# A helical minibinder against flagellar protein FliS

## The starting interface

The target is the flagellar protein FliS from Bacillus sp. FJAT-27225.

Target sequence: MDIETLEELLLGNTGLLISLRMGDGVQQVKVSQIIEVIDHLSEEWAESESIPKKAANLFVDLYAAAYSTLGLYSEEEMIRIEDAVDKIMDSVRKCWSDKTV

Starting binder: SRSPKAEEAASRARPKMKKTMQELIELADEGKEDEFEDAAEEYKEIIRDVVEDFIDEIGDLLSDEDLEQAKQTLKDHLDNIPDDVEFMRKLLNR

This is the structural model for those sequences.
Amino acid sequence: MDIETLEELLLGNTGLLISLRMGDGVQQVKVSQIIEVIDHLSEEWAESESIPKKAANLFVDLYAAAYSTLGLYSEEEMIRIEDAVDKIMDSVRKCWSDKTV
Amino acid sequence: SRSPKAEEAASRARPKMKKTMQELIELADEGKEDEFEDAAEEYKEIIRDVVEDFIDEIGDLLSDEDLEQAKQTLKDHLDNIPDDVEFMRKLLNR
């Protein structure tokens, strides 16, 4: 579970962000795999004062791409996408949430 | 958990994002190019506000150089939004 795995899960040919752009919505297996990788990475980075720039760029891509495509889907699909993004972003925010407590 | 400021920003953005994207689709379907470009700029601003709040959240975790790269990544995405909308609209019309 490393940053290259996260990149493939997001931007690979069957990645989450590519599926969103192609109108295929979110694949729940992909969402679960992404969450697992991010949770592992956030624990790895918890003892650091920084995160890698590649991770930061992937998180920006994830957030921007997901929100930019939402309105193109049916209301039912938008709800599923929003839920998936919220769960992923909960994991992303673990990278810095424990540092303020 | 999401900071109160980030949650407040997302809460304000959600209904605008849904409405503006639906408007973009309608304007494209109607061939109203000038109105589409104006709405596209409005939609970019909505996304910029949301993602810039996120970039601010992670800013302490990044060098100045890496923070600038994150901002450039957002800009590149925003520049592509009109093409993304047209691409997705054509897929939905198949």

All structures and binding effects described here come from computational models of the complex, not from experiments.

The binder has three helices. Helix 1 rests against target Y67, G71, L72 and M78. Helix 2 runs along target S68, A64, Y63 and V60 toward W96, where the following loop also touches target I51. Helix 3 returns past target N57 and S68 to R21 and M22. Binder R2, E57 and D84 form salt bridges with target D86, R93 and R21, respectively. Each round mutates three binder positions in the best design so far, so outcomes belong to the whole set.

## The central target helix

Round 1 combines Y43→W, L74→A and V85→I, and predicted affinity decreases sharply. Binder Y43 lies against target S68 and hydrogen-bonds to its backbone. Tryptophan lacks that hydroxyl and meets target L70 instead, which may account for some of the loss. Binder A74 only grazes target V60, and position 85 makes no lasting contact.

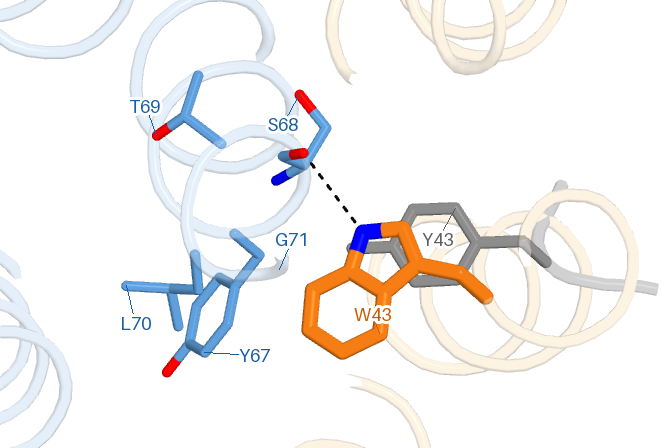
Y43→W beside target Y67, S68 and L70, with the old side chain gray, the new one orange and target residues blue. Here and below, any dashes link polar atoms that lie close in one sampled model; the text follows the consensus of the predictions, so the two can differ.

Round 2, with R14→Q, L74→I and L91→I, gives a poorer predicted binder. Binder Q14 gains a hydrogen bond to target E82, I74 settles against target V60, and I91 retains target M22. Against these gains, binder F87 loses target R21, and a positive charge disappears near an acidic patch. Either could contribute.

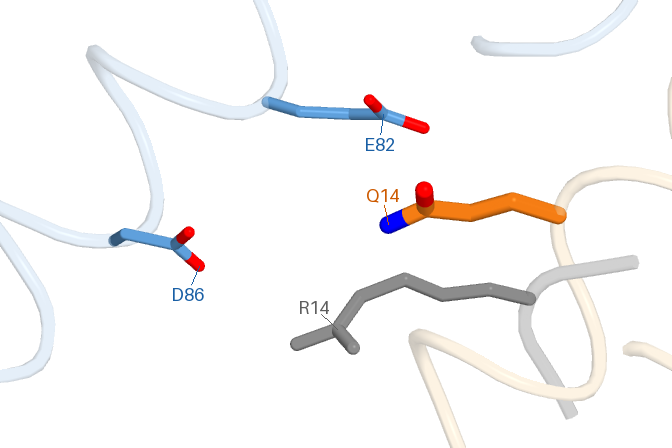
R14→Q near target E82 and D86.

Round 3 introduces M21→F, Y43→V and A70→F, which the calculation strongly disfavors. Binder F70 reaches target A56, V60 and W96, but the short V43 loses hold of target S68, and F21 keeps target G71 without L72. Binder M17 and I55 also lose their packing, suggesting that the cost spreads along the interface.

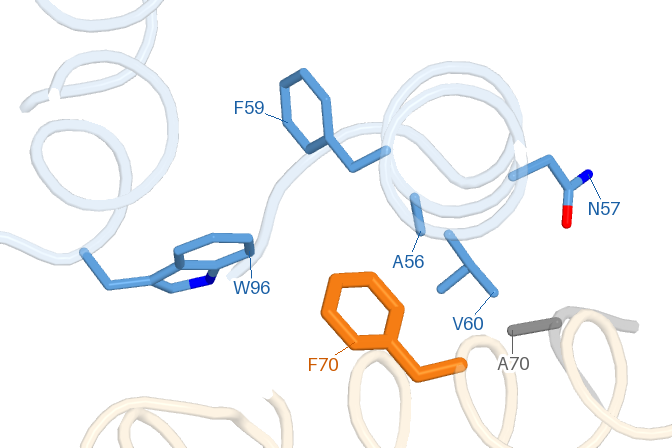
A70→F among target A56, V60 and W96.

In round 4, K18→R, E57→D and H77→Y are expected to hurt considerably. Binder R18 still meets target M78, and Y77 preserves the histidine's contacts with target A64, A65 and S68. The clearest change is at binder 57: aspartate, one carbon shorter than glutamate, loses the salt bridge to target R93 and scarcely reaches W96.

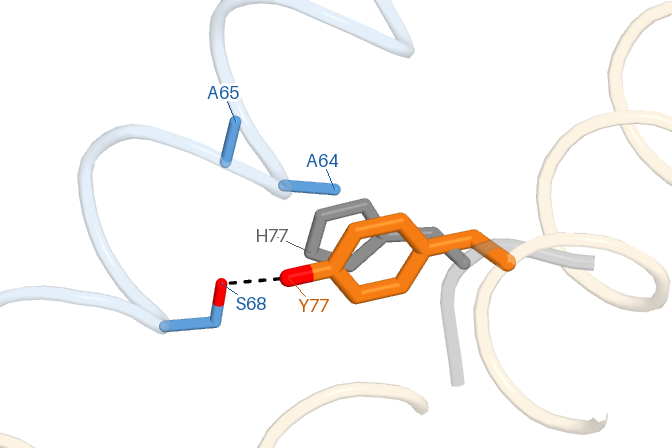
H77→Y against target A64, A65 and S68.

## The W96 patch and the R21 end

Round 5 tests V50→I, E57→Y and V85→E, and predicted affinity decreases greatly. Binder Y57 lies against target R93 and W96 but cannot form a salt bridge. Binder I50 contacts target Y67 instead of Y63, while E85 stays clear of the target. Binder R2 gains salt bridges with target E82 and D83, but M88 and L91 lose target L72 and M22, consistent with a shifted pose.

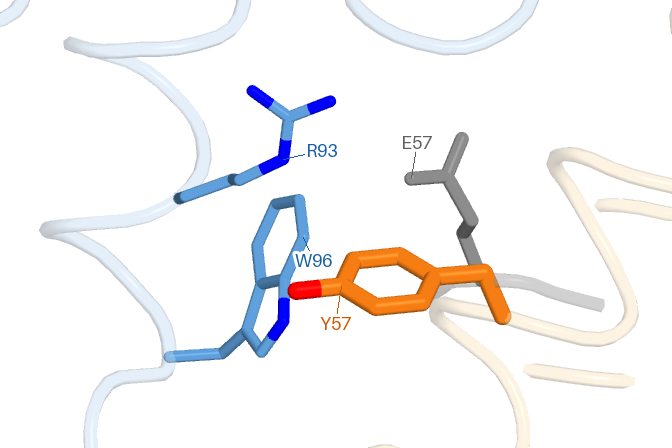
E57→Y near target R93 and W96, with the old binder laid onto the new pose.

Round 6 makes R14→H, I58→K and M88→I, producing a much poorer predicted binder. No reliable arrangement of the complex emerges, so the new contacts are unknown. Lysine puts a charge where binder I58 covers target W96, and isoleucine replaces the flexible methionine spanning target R21, L72 and Y73. Both are plausible liabilities.

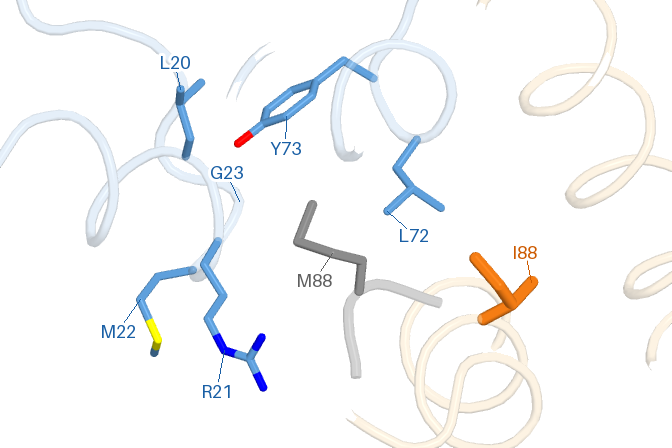
M88→I near target R21, L72 and Y73, with the variant laid onto the earlier design's pose.

Round 7 brings I58→V, N80→E and L92→F, a set disfavored by the calculation. Binder V58 still touches target W96, E80 has no stable partner, and F92 adds target G23 to its contact with L72. Binder I47 moves from target S68 to Y67. These modest changes offer no clear explanation.

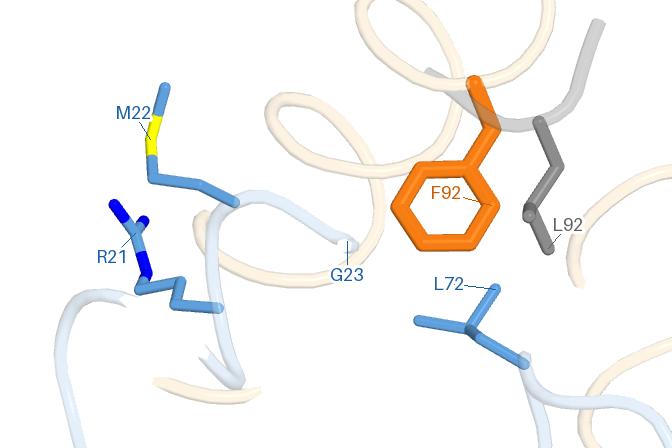
L92→F beside target G23 and L72.

Round 8 pairs M17→K and L61→D with M88→L and is expected to hurt severely. The model again cannot place the binder with confidence. Charges replace two hydrophobic side chains, binder M17 on target Y67 and binder L61 on target I51 and W96. Burying them would probably be costly, although the shorter L88 may also matter.

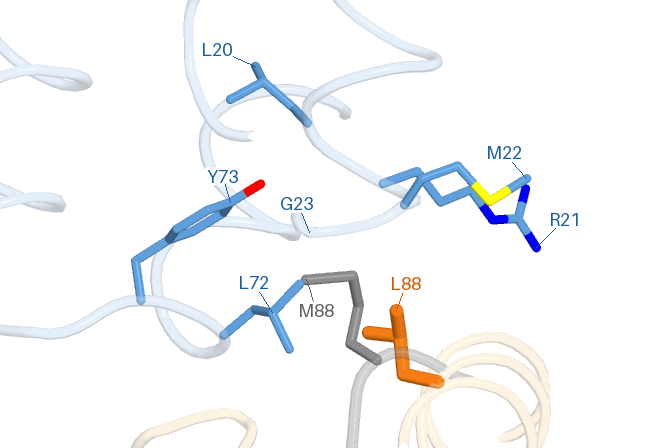
M88→L near target R21, L72 and Y73.

With E57→Q, A70→G and D84→G in round 9, predicted affinity decreases steeply. Binder Q57 hydrogen-bonds to target R93 but gives up the charge pairing and the packing on W96. Binder G84 loses the salt bridge to target R21, and G70 remains marginal to the interface. The two glycines may also destabilize helix 3.

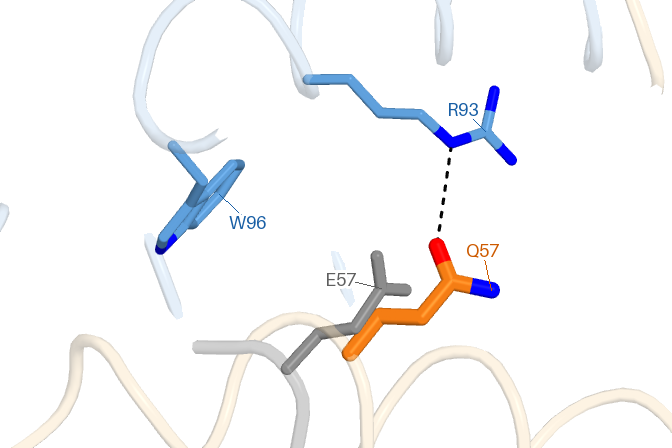
E57→Q beside target R93 and W96.

Round 10 combines F54→L, L61→Y and A70→L, and predicted affinity increases. The smaller binder L54 releases target F59 and V60 while keeping Y63, M89 and W96. Binder L70 now packs against target A56, N57 and V60, where alanine makes little contact. Binder Y61 retains target I51 and W96, adds K99, and forms a backbone-to-backbone hydrogen bond with I51. The gain may reflect a better distribution of bulk around this hydrophobic patch. All three mutations are carried forward.

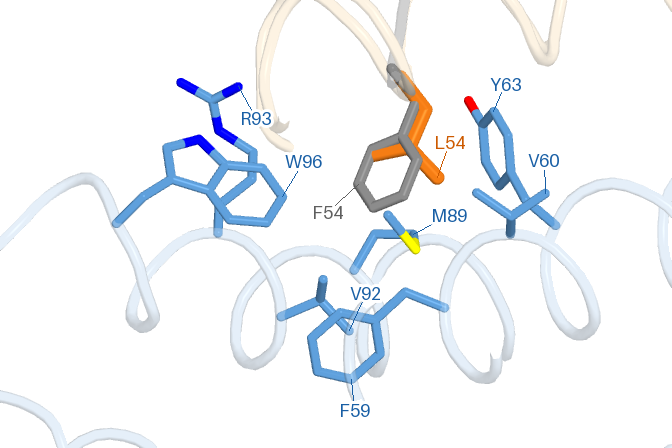
F54→L among target F59, V60, Y63, M89 and W96.

## The Y67 face and the A56 groove

Round 11 adds M17→L, M21→K and H77→F, giving a poorer predicted binder than the round 10 design. Binder L17 keeps target Y67 but loses target L70. Binder K21 stays on target G71 and gains a hydrogen bond to the S68 backbone. Binder F77 packs well but cannot reproduce the histidine's hydrogen bonds to target S68 and the A64 backbone, one possible cost.

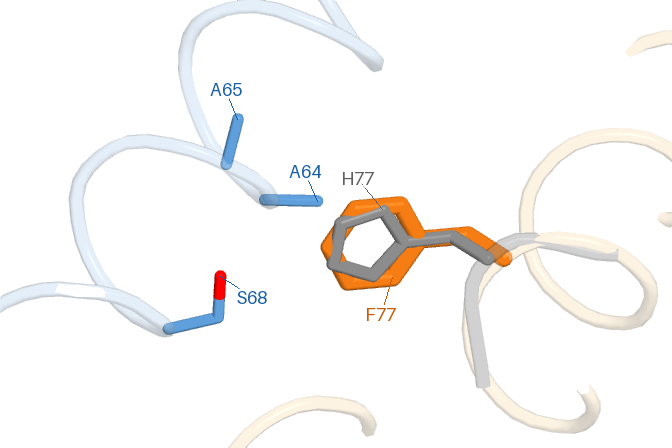
H77→F against target A64, A65 and S68.

Round 12 applies M17→L, I47→L and I58→M, which the calculation favors. Binder M58 extends beyond target W96 to I51 and A56, plausibly filling the groove better than the branched isoleucine. Binder L17 again keeps target Y67, while L47 only brushes target A64 and S68. Binder R14 gains a hydrogen bond to target Y67 and a salt bridge to D86, as binder R2 loses that bridge and Y43 loses its hydrogen bond to target S68. The set is retained, and the presence of M17→L here suggests that it does not by itself explain round 11.

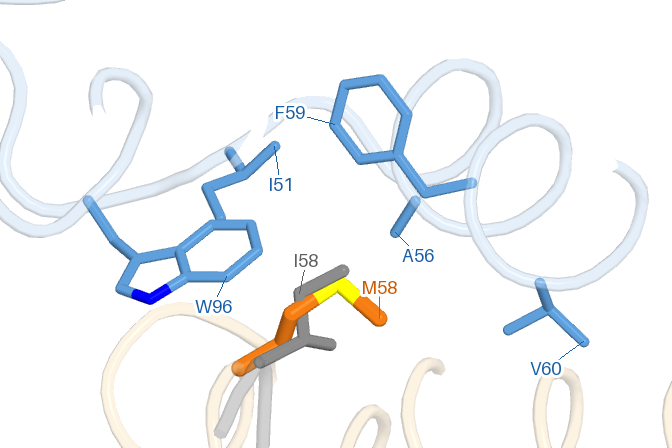
I58→M among target I51, A56 and W96.

In round 13, L47→M, L70→F and H77→F are expected to hurt substantially. Binder M47 gains target A64, but F70 trades target V60 for K53, and F77 loses the hydrogen bond that histidine now makes to target D61. Binder I55 also leaves target V60, and T73 loses its hydrogen bond to target N57. A new salt bridge from binder K18 to target E82 apparently does not compensate.

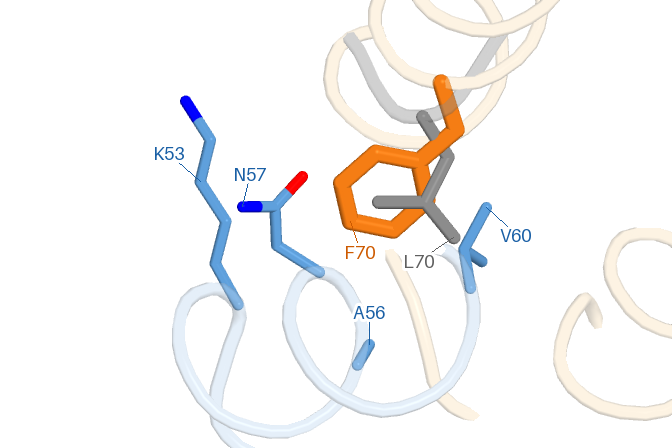
L70→F beside target K53, A56, N57 and V60.

## The flanking contacts

Round 14, with M21→V, L74→Y and F87→L, yields a far poorer predicted binder. Binder V21 keeps target G71, Y74 gains packing on target V60, and Y43 recovers target S68. However, L87 loses the phenylalanine's contacts with target R21 and M22. Binder Y61 also leaves target S50 and I51, and T73 loses its hydrogen bond, so both ends of the interface appear to loosen.

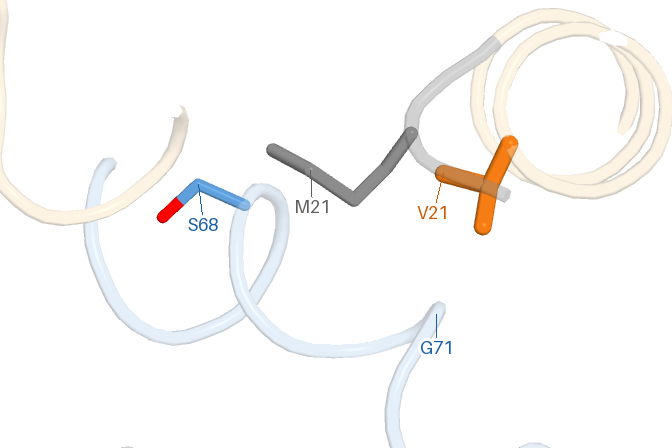
M21→V near target S68 and G71.

Round 15 introduces Y43→F, L70→F and M88→R, and predicted affinity decreases. Binder F43 packs against target S68, and R88 hydrogen-bonds to it while retaining target L72. Binder F70 again exchanges target V60 for K53. Nearby, binder Y61 gains a hydrogen bond to the target W96 backbone but loses S50, I51 and K99, possibly because the new ring changes the local fit.

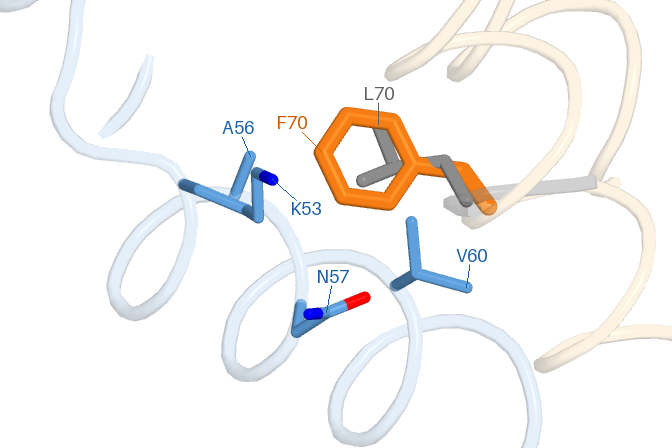
L70→F near target K53, A56, N57 and V60.

Round 16 tests A10→K, V50→K and Q69→M, leaving predicted affinity essentially unchanged. Binder K50 preserves the packing on target Y63 and Y67, presumably through its hydrocarbon stem. Binder K10 only grazes target D86, and M69 adds target N57 to its contact with K53. Binder Y43 regains its hydrogen bond to target S68 while R14 loses target Y67. The mutations are not kept.

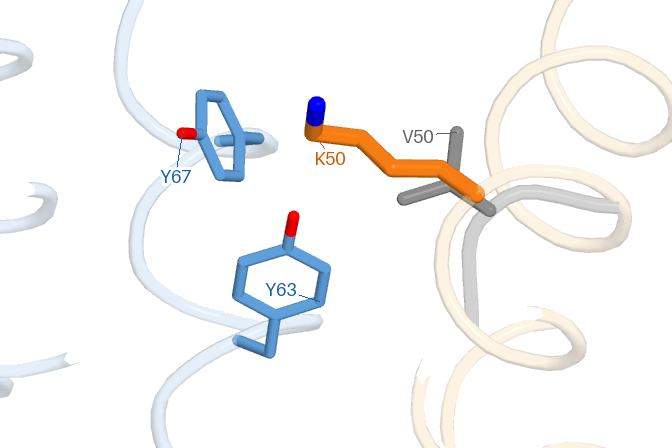
V50→K against target Y63 and Y67.

## The resulting complex

The best design overall comes from round 12 and carries M17→L, I47→L, F54→L, I58→M, L61→Y and A70→L. It is a much better predicted binder than the starting design, and its interface is modelled with confidence.

Final binder: SRSPKAEEAASRARPKLKKTMQELIELADEGKEDEFEDAAEEYKEILRDVVEDLIDEMGDYLSDEDLEQLKQTLKDHLDNIPDDVEFMRKLLNR

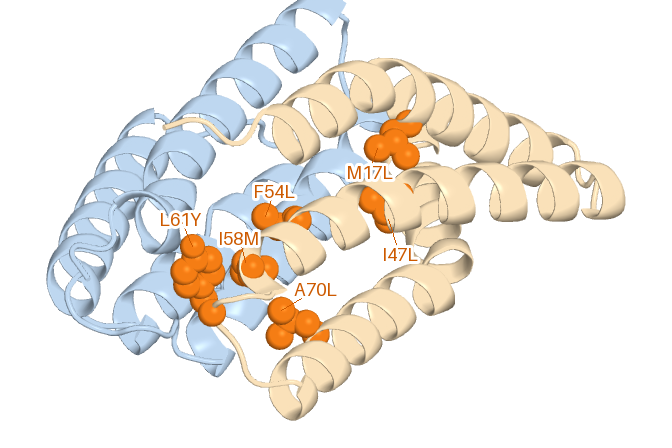
The whole final complex, with the target pale blue, the binder pale orange and the side chains that differ from the start as orange spheres.

## What the predictions favor for FliS

The predictions favor hydrophobic coverage of the target patch formed by I51, A56, V60, Y63 and W96. Binder L54, M58, Y61 and L70 supply it, combining aliphatic side chains with an aromatic residue in the loop. At the other end, the aromatic binder F87 and the aliphatic M88, L91 and L92 cover target R21, M22 and L72. Binder L17 and M21 rest on target Y67 and G71.

Polar residues complete the preferred interface. Binder R14 and D84 pair with the opposite charges of target D86 and R21. Binder T73, H77 and E57 hydrogen-bond to target N57, D61 and W96, respectively.

Because the mutations come in sets, the warnings are tentative. The calculation disfavors sets that put charges at binder 17, 58 or 61, phenylalanine or glycine at 70, or leucine at 87. It also disfavors every set that replaces binder R14, M21, Y43, E57, H77 or M88. Added contacts often fail to improve the prediction when existing ones are lost elsewhere.